An exposed β-strand edge poses a double chemical problem: its backbone amides and carbonyls need hydrogen-bond partners, while the nonpolar side chains beside it need shelter from water. The target, a TATA-box-binding protein from the DPANN archaea, presents such a site.

Target sequence: MAETTPSTKSKSEYKIQNIVATTSLGKPVPLVKLARTQPNTEYNPKTFPGLVLRIKEPKSAVLVFSSGNLVCTGTKSVAQVKKVIEEVIKQLRKINVNVTITPKITVQNIVASGTIDLKLNLNFLALEMENTE

Starting minibinder: GRFTVPLTMQFIGSGIDEEDLDSLRLIEEEELSADEDGRSATYEFTYVDEKNPENRVRVRVEVEDVPPEAQEAVKEFLSDGTPFLAEFLAAAQ

A model of the two together, with the target as the first chain:
Amino acid sequence: MAETTPSTKSKSEYKIQNIVATTSLGKPVPLVKLARTQPNTEYNPKTFPGLVLRIKEPKSAVLVFSSGNLVCTGTKSVAQVKKVIEEVIKQLRKINVNVTITPKITVQNIVASGTIDLKLNLNFLALEMENTE
Amino acid sequence: GRFTVPLTMQFIGSGIDEEDLDSLRLIEEEELSADEDGRSATYEFTYVDEKNPENRVRVRVEVEDVPPEAQEAVKEFLSDGTPFLAEFLAAAQ
């Protein structure tokens, strides 16, 4: 009689809901100038020191700090984070802020949700004992 | 029998470079909480970055709607967390 069939037939299905990642551009960012020239920004320094830049594709929100630190939220893969950072750098180039480094991405948080499907072979007692059951 | 168990996972760390996500090694598993009937529980898995051993990251897994007869199987599935984490991190790339 076989021992309990292991959960090797188990599956999990989950979807990444959000990735929060940070990076540094290595140079200061003029937030007032960025806010003045880019329409999808919110900048209220009396309430929050960062500028919120919203990007449509990949859909995301980027917190831009005057230090050149970025917080990227709303993405669902590191590949998307990279694309978002490239878009931020592109927008900065339009206001003559030229980022010459390839920023290193640090992953801070990942949230996923989903299910696991377990197939239990409860007959390990019953395979030797299933016949008694 | 087949059981479908809902879960939520959250990677919580002090920050890890994206290039190092695949160098994490499981060092600790802990059941943080469970309700009295065992139908829901939260587990925490602590990983160390082999390239930077001072870096530790945590993955919290919350399960719900666990049938009583599946409780041990869920614990065992989650305790073999290295393959589970690898799939999670691969999906995040």

The binder lays its first strand along target residues Ile110 to Leu120, and its second helix reaches target Tyr14 and Ile16. All structures and effects on binding here are computed rather than measured, and may be mistaken. Each trial mutates the current lead, initially the starting design.

What does Glu87Tyr/Ala91Ser do in the second helix?

The pair is disfavored by the calculation. Tyr87 lies against target Tyr14 and hydrogen-bonds to its backbone, while Ser91 still meets target Ile16, perhaps a poor neighbor for a hydroxyl. Binder Phe11 also stops packing against target Gln108 and Asn109.

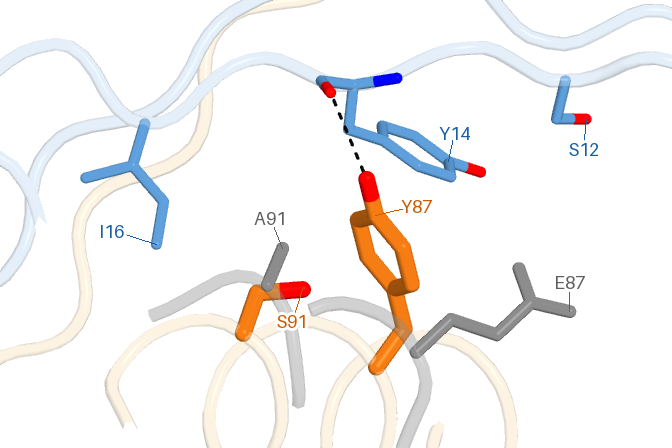
Glu87Tyr/Ala91Ser, with old side chains gray, new ones orange, and target Ser12, Tyr14 and Ile16 blue. In every panel, a dashed line is a polar contact in that particular model; the text follows the consensus of the predictions, so the two can differ.

How does Gly1Leu/Leu7Lys fare?

It is predicted to be very harmful, and no reliable bound structure emerges. Gly1 had paired with the backbone of target Leu120, and Leu7 had covered target Gly114 to Ile116. Burying a charge there is plausibly costly, though either mutation could be responsible.

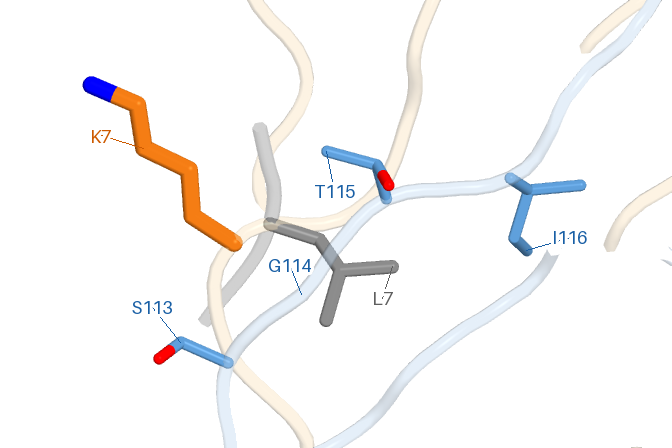
Leu7Lys beside target Ser113 to Ile116.

What comes of Thr8Met/Ala73Leu/Glu87Val?

The calculation sees little difference. Met8 gains contact with target Ser113, Leu73 meets target Leu120 as alanine did, and Val87 trades a hydrogen bond to target Tyr14 for packing. Binder Phe88 loses much of its own packing, which may cancel the gains, and the mutations are not kept.

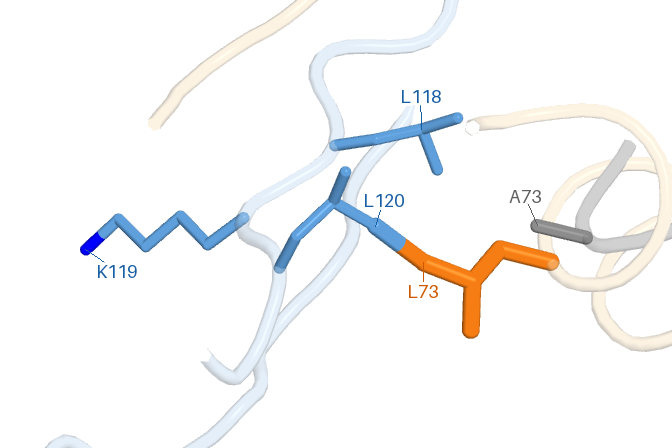
Ala73Leu beside target Leu118, Lys119 and Leu120.

What happens with Met9Thr/Gly13Leu/Phe88Leu?

This set is predicted to be harmful. Phe88 spanned target Tyr14, Ile16, Ile110 and Ala112, whereas leucine reaches only the tyrosine. Thr9 keeps its strand pairing but packs against target Ala112 instead of Tyr14, and loop residue Leu13 only grazes the surface. Thinner cover of the nonpolar patch may be the cost.

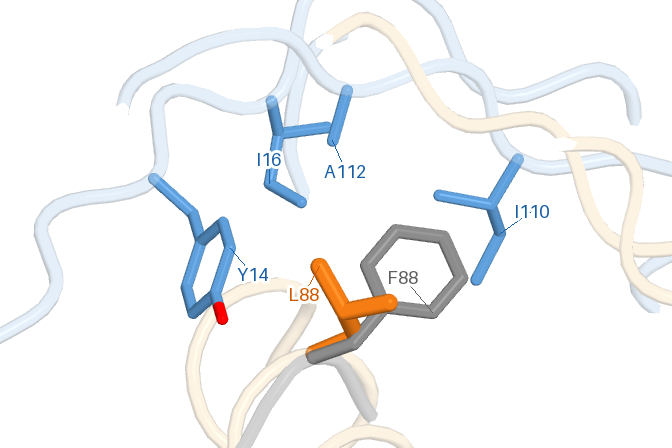
Phe88Leu among target Tyr14, Ile16, Ile110 and Ala112.

How do the aromatic mutations Phe11Trp/Glu87Tyr compare?

The calculation disfavors them. Trp11 preserves the strand's hydrogen bonds but, despite its larger ring, loses contact with target Gln108. Tyr87 rests on target Tyr14 without the former hydrogen bond. The added bulk seems to buy little.

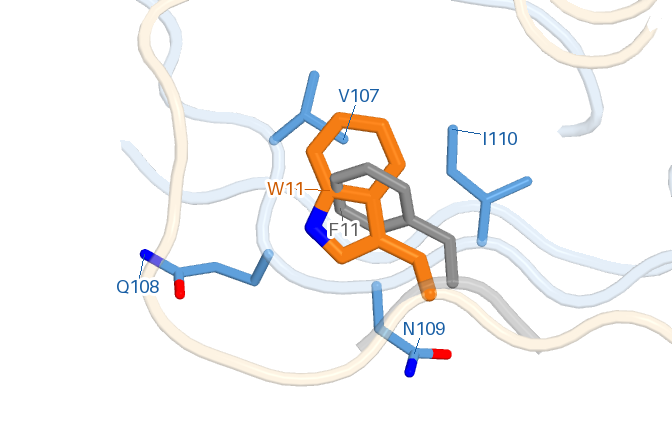
Phe11Trp beside target Val107 to Ile110.

What is the effect of Leu7Pro/Phe88Ile?

It is strongly disfavored. Proline has no amide hydrogen to donate, and binder position 7 loses its backbone bond to target Gly114, while hydrogen bonds from binder Gly1 and Thr4 also vanish. Ile88 retains only target Tyr14 and Ile110. Disrupted strand pairing is a likely cause, although it is not isolated.

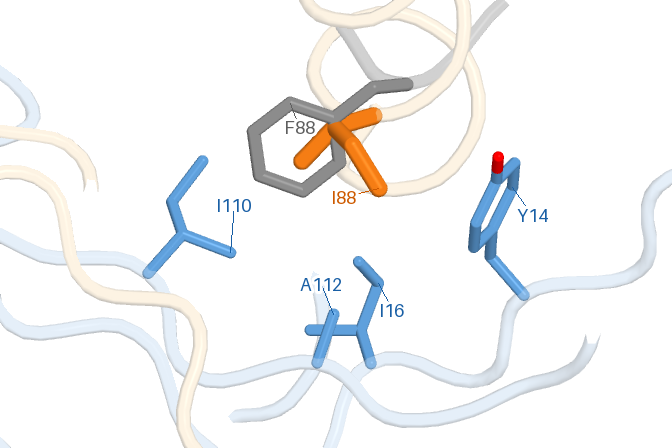
Phe88Ile with target Tyr14, Ile16, Ile110 and Ala112.

Where does Leu7Phe/Ser14Asp/Ala92Glu leave the design?

The combination is predicted to be harmful. Phe7 keeps the strand pairing and adds contact with target Tyr14, and binder Asp14 stays peripheral. Glu92, however, loses alanine's backbone bond to target Val78, and binder Gln93 releases target Ala79, suggesting a loosened helix end.

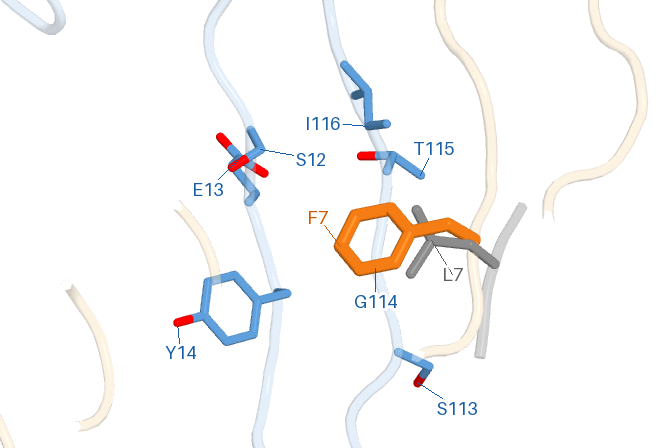
Leu7Phe near target Tyr14 and Gly114 to Ile116.

What follows from Gln10Leu/Glu18Val?

The calculation favors this pair, which becomes the current lead. In its loop, Val18 gives up a salt bridge to target Lys82 but stays against target Val78 and Ile105, nonpolar neighbors that may suit it better. Leu10 only brushes target Val111, where glutamine had packed, and binder Gly15 gains hydrogen bonds to target Val107 and Gln108. Neither mutation can be credited alone.

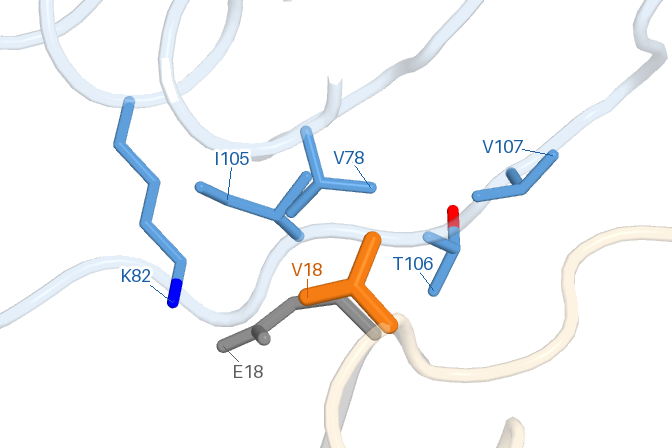
Glu18Val near target Val78, Lys82 and Ile105.

What does the calculation make of Thr8Ser/Arg60Trp?

The pair is predicted to be harmless but no help, so the current lead stands. Either side chain at binder position 8 merely skims target Ala112 and Ser113, and position 60, on the fourth strand, has no lasting contact with the target.

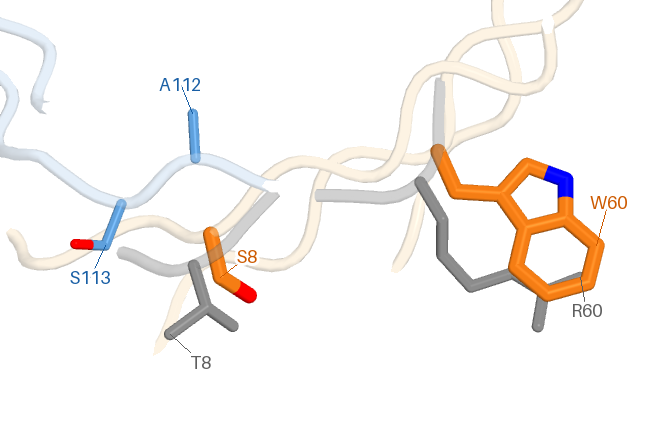
Thr8Ser/Arg60Trp, with target Ala112 and Ser113.

How does the design respond to Val57Leu/Phe84Val?

The predicted harm is large. Loop residue 84 still touches target Tyr14 with its smaller side chain, and position 57 remains off the interface. Binder Phe11 and Gly15 both lose hold of target Val107, so the effect may travel through the binder's own packing.

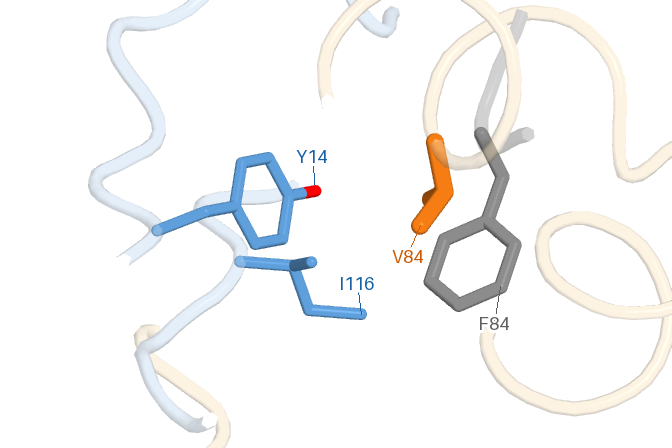
Phe84Val beside target Tyr14 and Ile116.

What about Leu7Ala/Met9Gln/Phe11Ala along the first strand?

These mutations are heavily disfavored, and the binder can no longer be placed with confidence. The old side chains together covered target Tyr14, Val107, Ile110 and Ile116. Their replacements could still form backbone bonds, which suggests that pairing needs support from nonpolar packing.

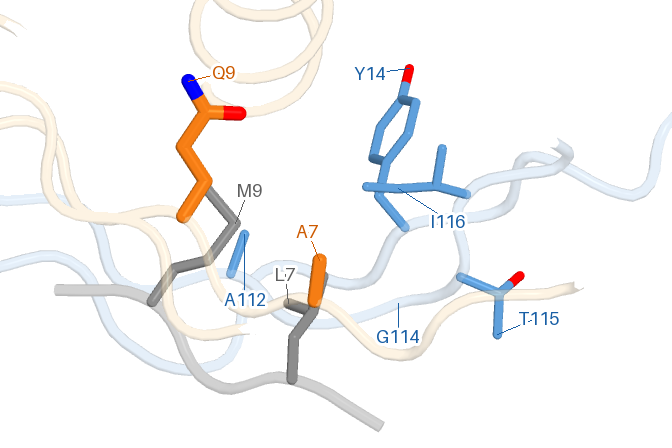
Leu7Ala and Met9Gln near target Tyr14, Ala112 and Ile116.

How does Val5Thr/Thr8Leu/Glu87Leu turn out?

It too is predicted to be very harmful, with no trustworthy complex to inspect. Val5 had paired with the backbone of target Ile116, and Glu87 in the current lead hydrogen-bonds to target Ser12. A hydroxyl beside the isoleucine or the loss of that bond could matter, but the cause is unresolved.

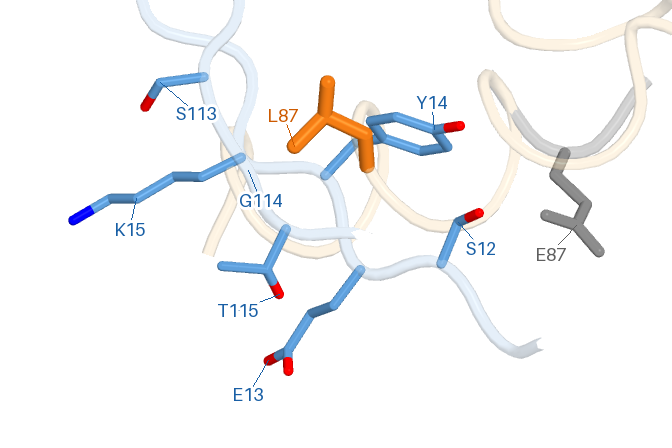
Glu87Leu laid onto the earlier design's pose, near target Ser12 to Lys15.

What changes with Leu10Ile/Ile12Asp/Ala91Leu?

The calculation is essentially indifferent, and the current lead is retained. Ile10 settles against target Val111 and Leu91 against target Tyr14 and Ile16, firming up marginal contacts, while binder Asp12 stays at the fringe. Packing lost by binder Leu7 and Ala92 may offset this.

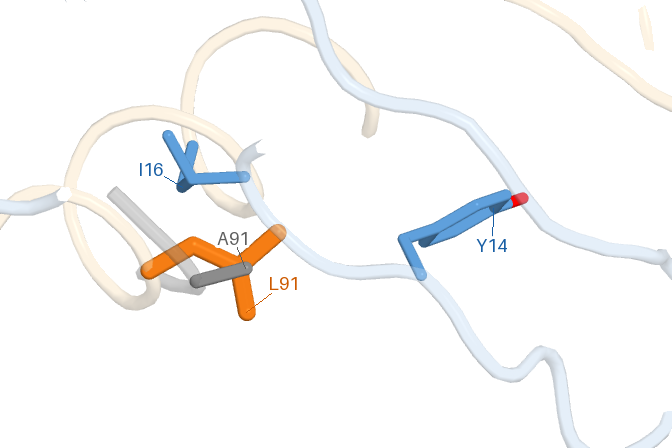
Ala91Leu beside target Tyr14 and Ile16.

What results from combining Val57Leu/Arg60Trp?

The pair is strongly disfavored. Neither fourth-strand position holds the target before or after, yet binder Leu7, Phe11 and Gly15 all lose contacts. Since Arg60Trp was tolerated earlier, suspicion falls on Leu57 in this particular setting, though direct contacts offer no explanation.

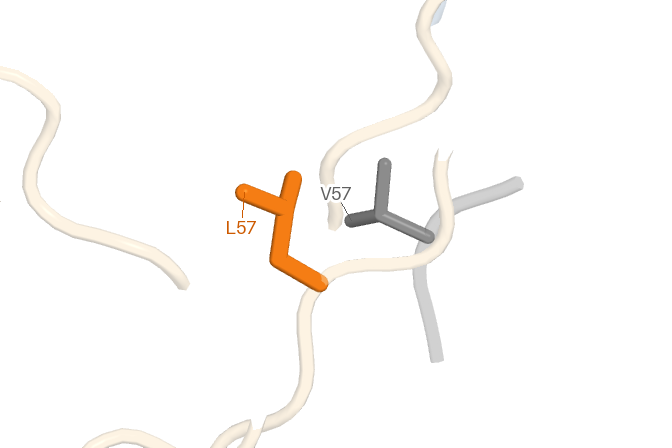
Val57Leu, with no target residue close enough to draw.

How is Val5Ile/Glu19Leu/Glu72Lys judged?

It is predicted to be harmful. Ile5 keeps the backbone bond to target Ile116, Leu19 loses a faint contact with target Lys82, and position 72 stays clear of the target. Binder Phe11 and Gly15 again part from target Val107, for reasons these small local changes leave unclear.

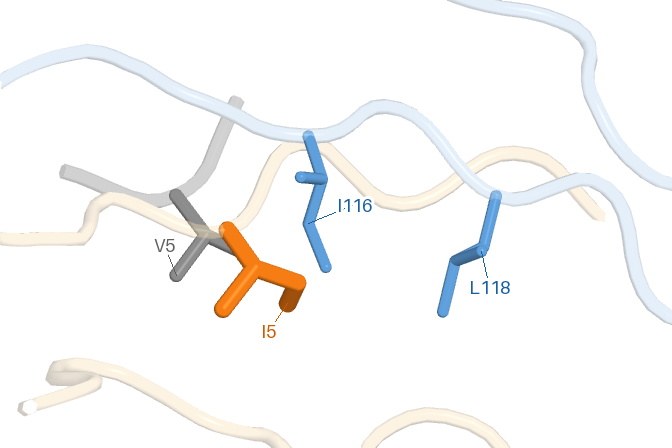
Val5Ile beside target Ile116 and Leu118.

What does Val57Leu/Ala70Gln/Phe88Ile bring?

The set is predicted to be helpful and becomes the current lead. Where Ala70 hardly reached target Leu118, the longer Gln70 lies against target Leu120 and Asn121 and hydrogen-bonds to the latter's backbone. The binder shifts, bringing its Arg2 and Phe3 onto target Leu118. Ile88 keeps target Tyr14 and Ile16 but releases Ile110 and Ala112, and Leu57 remains off the interface. Both appeared in disfavored trials, so Gln70 is a tempting explanation, but the new pose may depend on the combination.

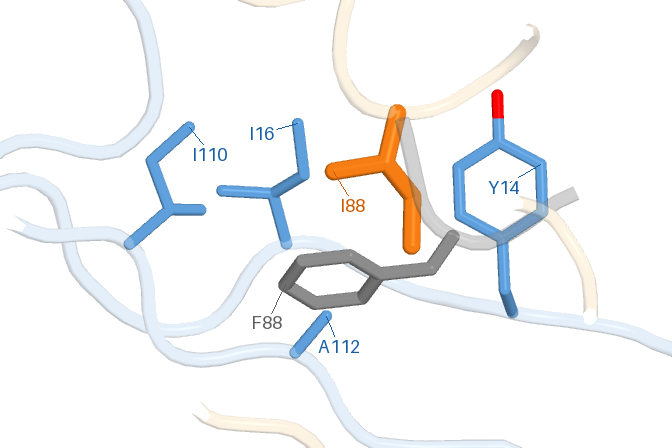
Phe88Ile among target Tyr14, Ile16, Ile110 and Ala112.

What is the verdict on Glu62Ile/Phe84Val/Ala91Glu?

The calculation strongly disfavors it. In the current lead, Phe84 spreads across target Ser12, Glu13, Tyr14 and Ile116, whereas valine scarcely reaches the tyrosine. Glu91 puts a charge near target Ile16, and position 62 makes no lasting contact. Both the missing ring and the charge may contribute.

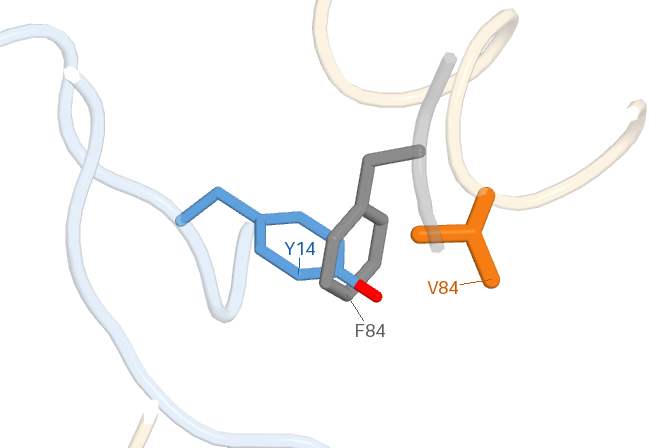
Phe84Val beside target Tyr14, with the old binder laid onto the new pose.

How does Val5Pro/Ile16Val/Phe84Val compare?

It is predicted to be very harmful. Pro5 retains a backbone bond and packing with target Ile116, but binder Arg2 and Phe3 lose contacts nearby. Binder Val16 gives up isoleucine's hold on target Val107, Asn109 and Ile110, and Val84 keeps only target Tyr14. The smaller side chains probably leave too much surface uncovered.

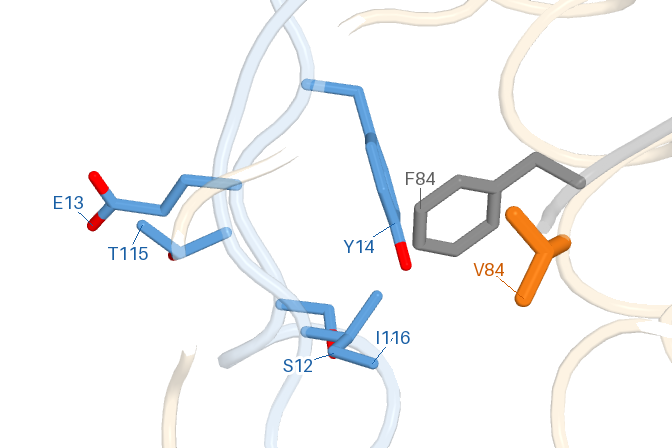
Phe84Val near target Ser12, Glu13, Tyr14 and Ile116.

Which design comes out best overall?

The calculation favors Gln10Leu/Glu18Val/Val57Leu/Ala70Gln/Phe88Ile by a wide margin over the start, and its interface is confidently predicted.

Final sequence: GRFTVPLTMLFIGSGIDVEDLDSLRLIEEEELSADEDGRSATYEFTYVDEKNPENRLRVRVEVEDVPPEQQEAVKEFLSDGTPFLAEILAAAQ

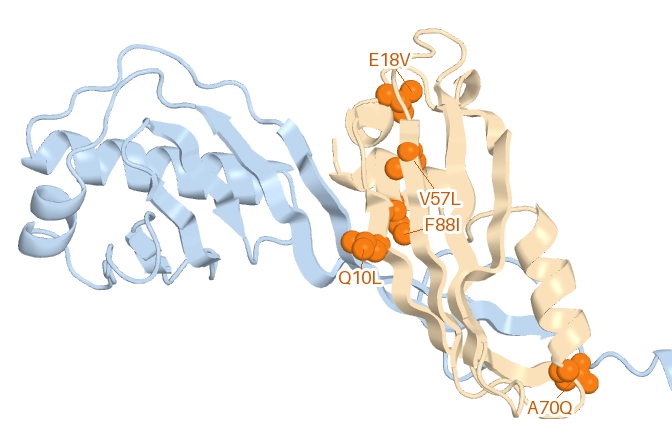
The final complex, with the target pale blue, the binder pale orange, and side chains that differ from the start as orange spheres.

What does this target want from a binder?

The predictions favor an unbroken edge strand, with binder positions 1, 3, 5, 7, 9 and 11 hydrogen-bonded to the target backbone from Leu120 to Ile110. Nonpolar side chains back up that pairing: Phe3, Val5, Leu7, Met9 and Phe11, followed by binder Ile16 in the loop. Around target Tyr14, the favored design has an aromatic ring at position 84 and a sizable hydrophobic residue at 88, where isoleucine serves in the shifted pose. Glutamine at 70 extends the interface to target Asn121.

The predictions argue against proline in the pairing strand, charged, polar or very small replacements on its packing face, valine at 84, and acidic residues at 91 or 92. Mutations away from the interface, such as at 57, need judging in context. Because every trial combines mutations, these preferences for single positions remain inferences.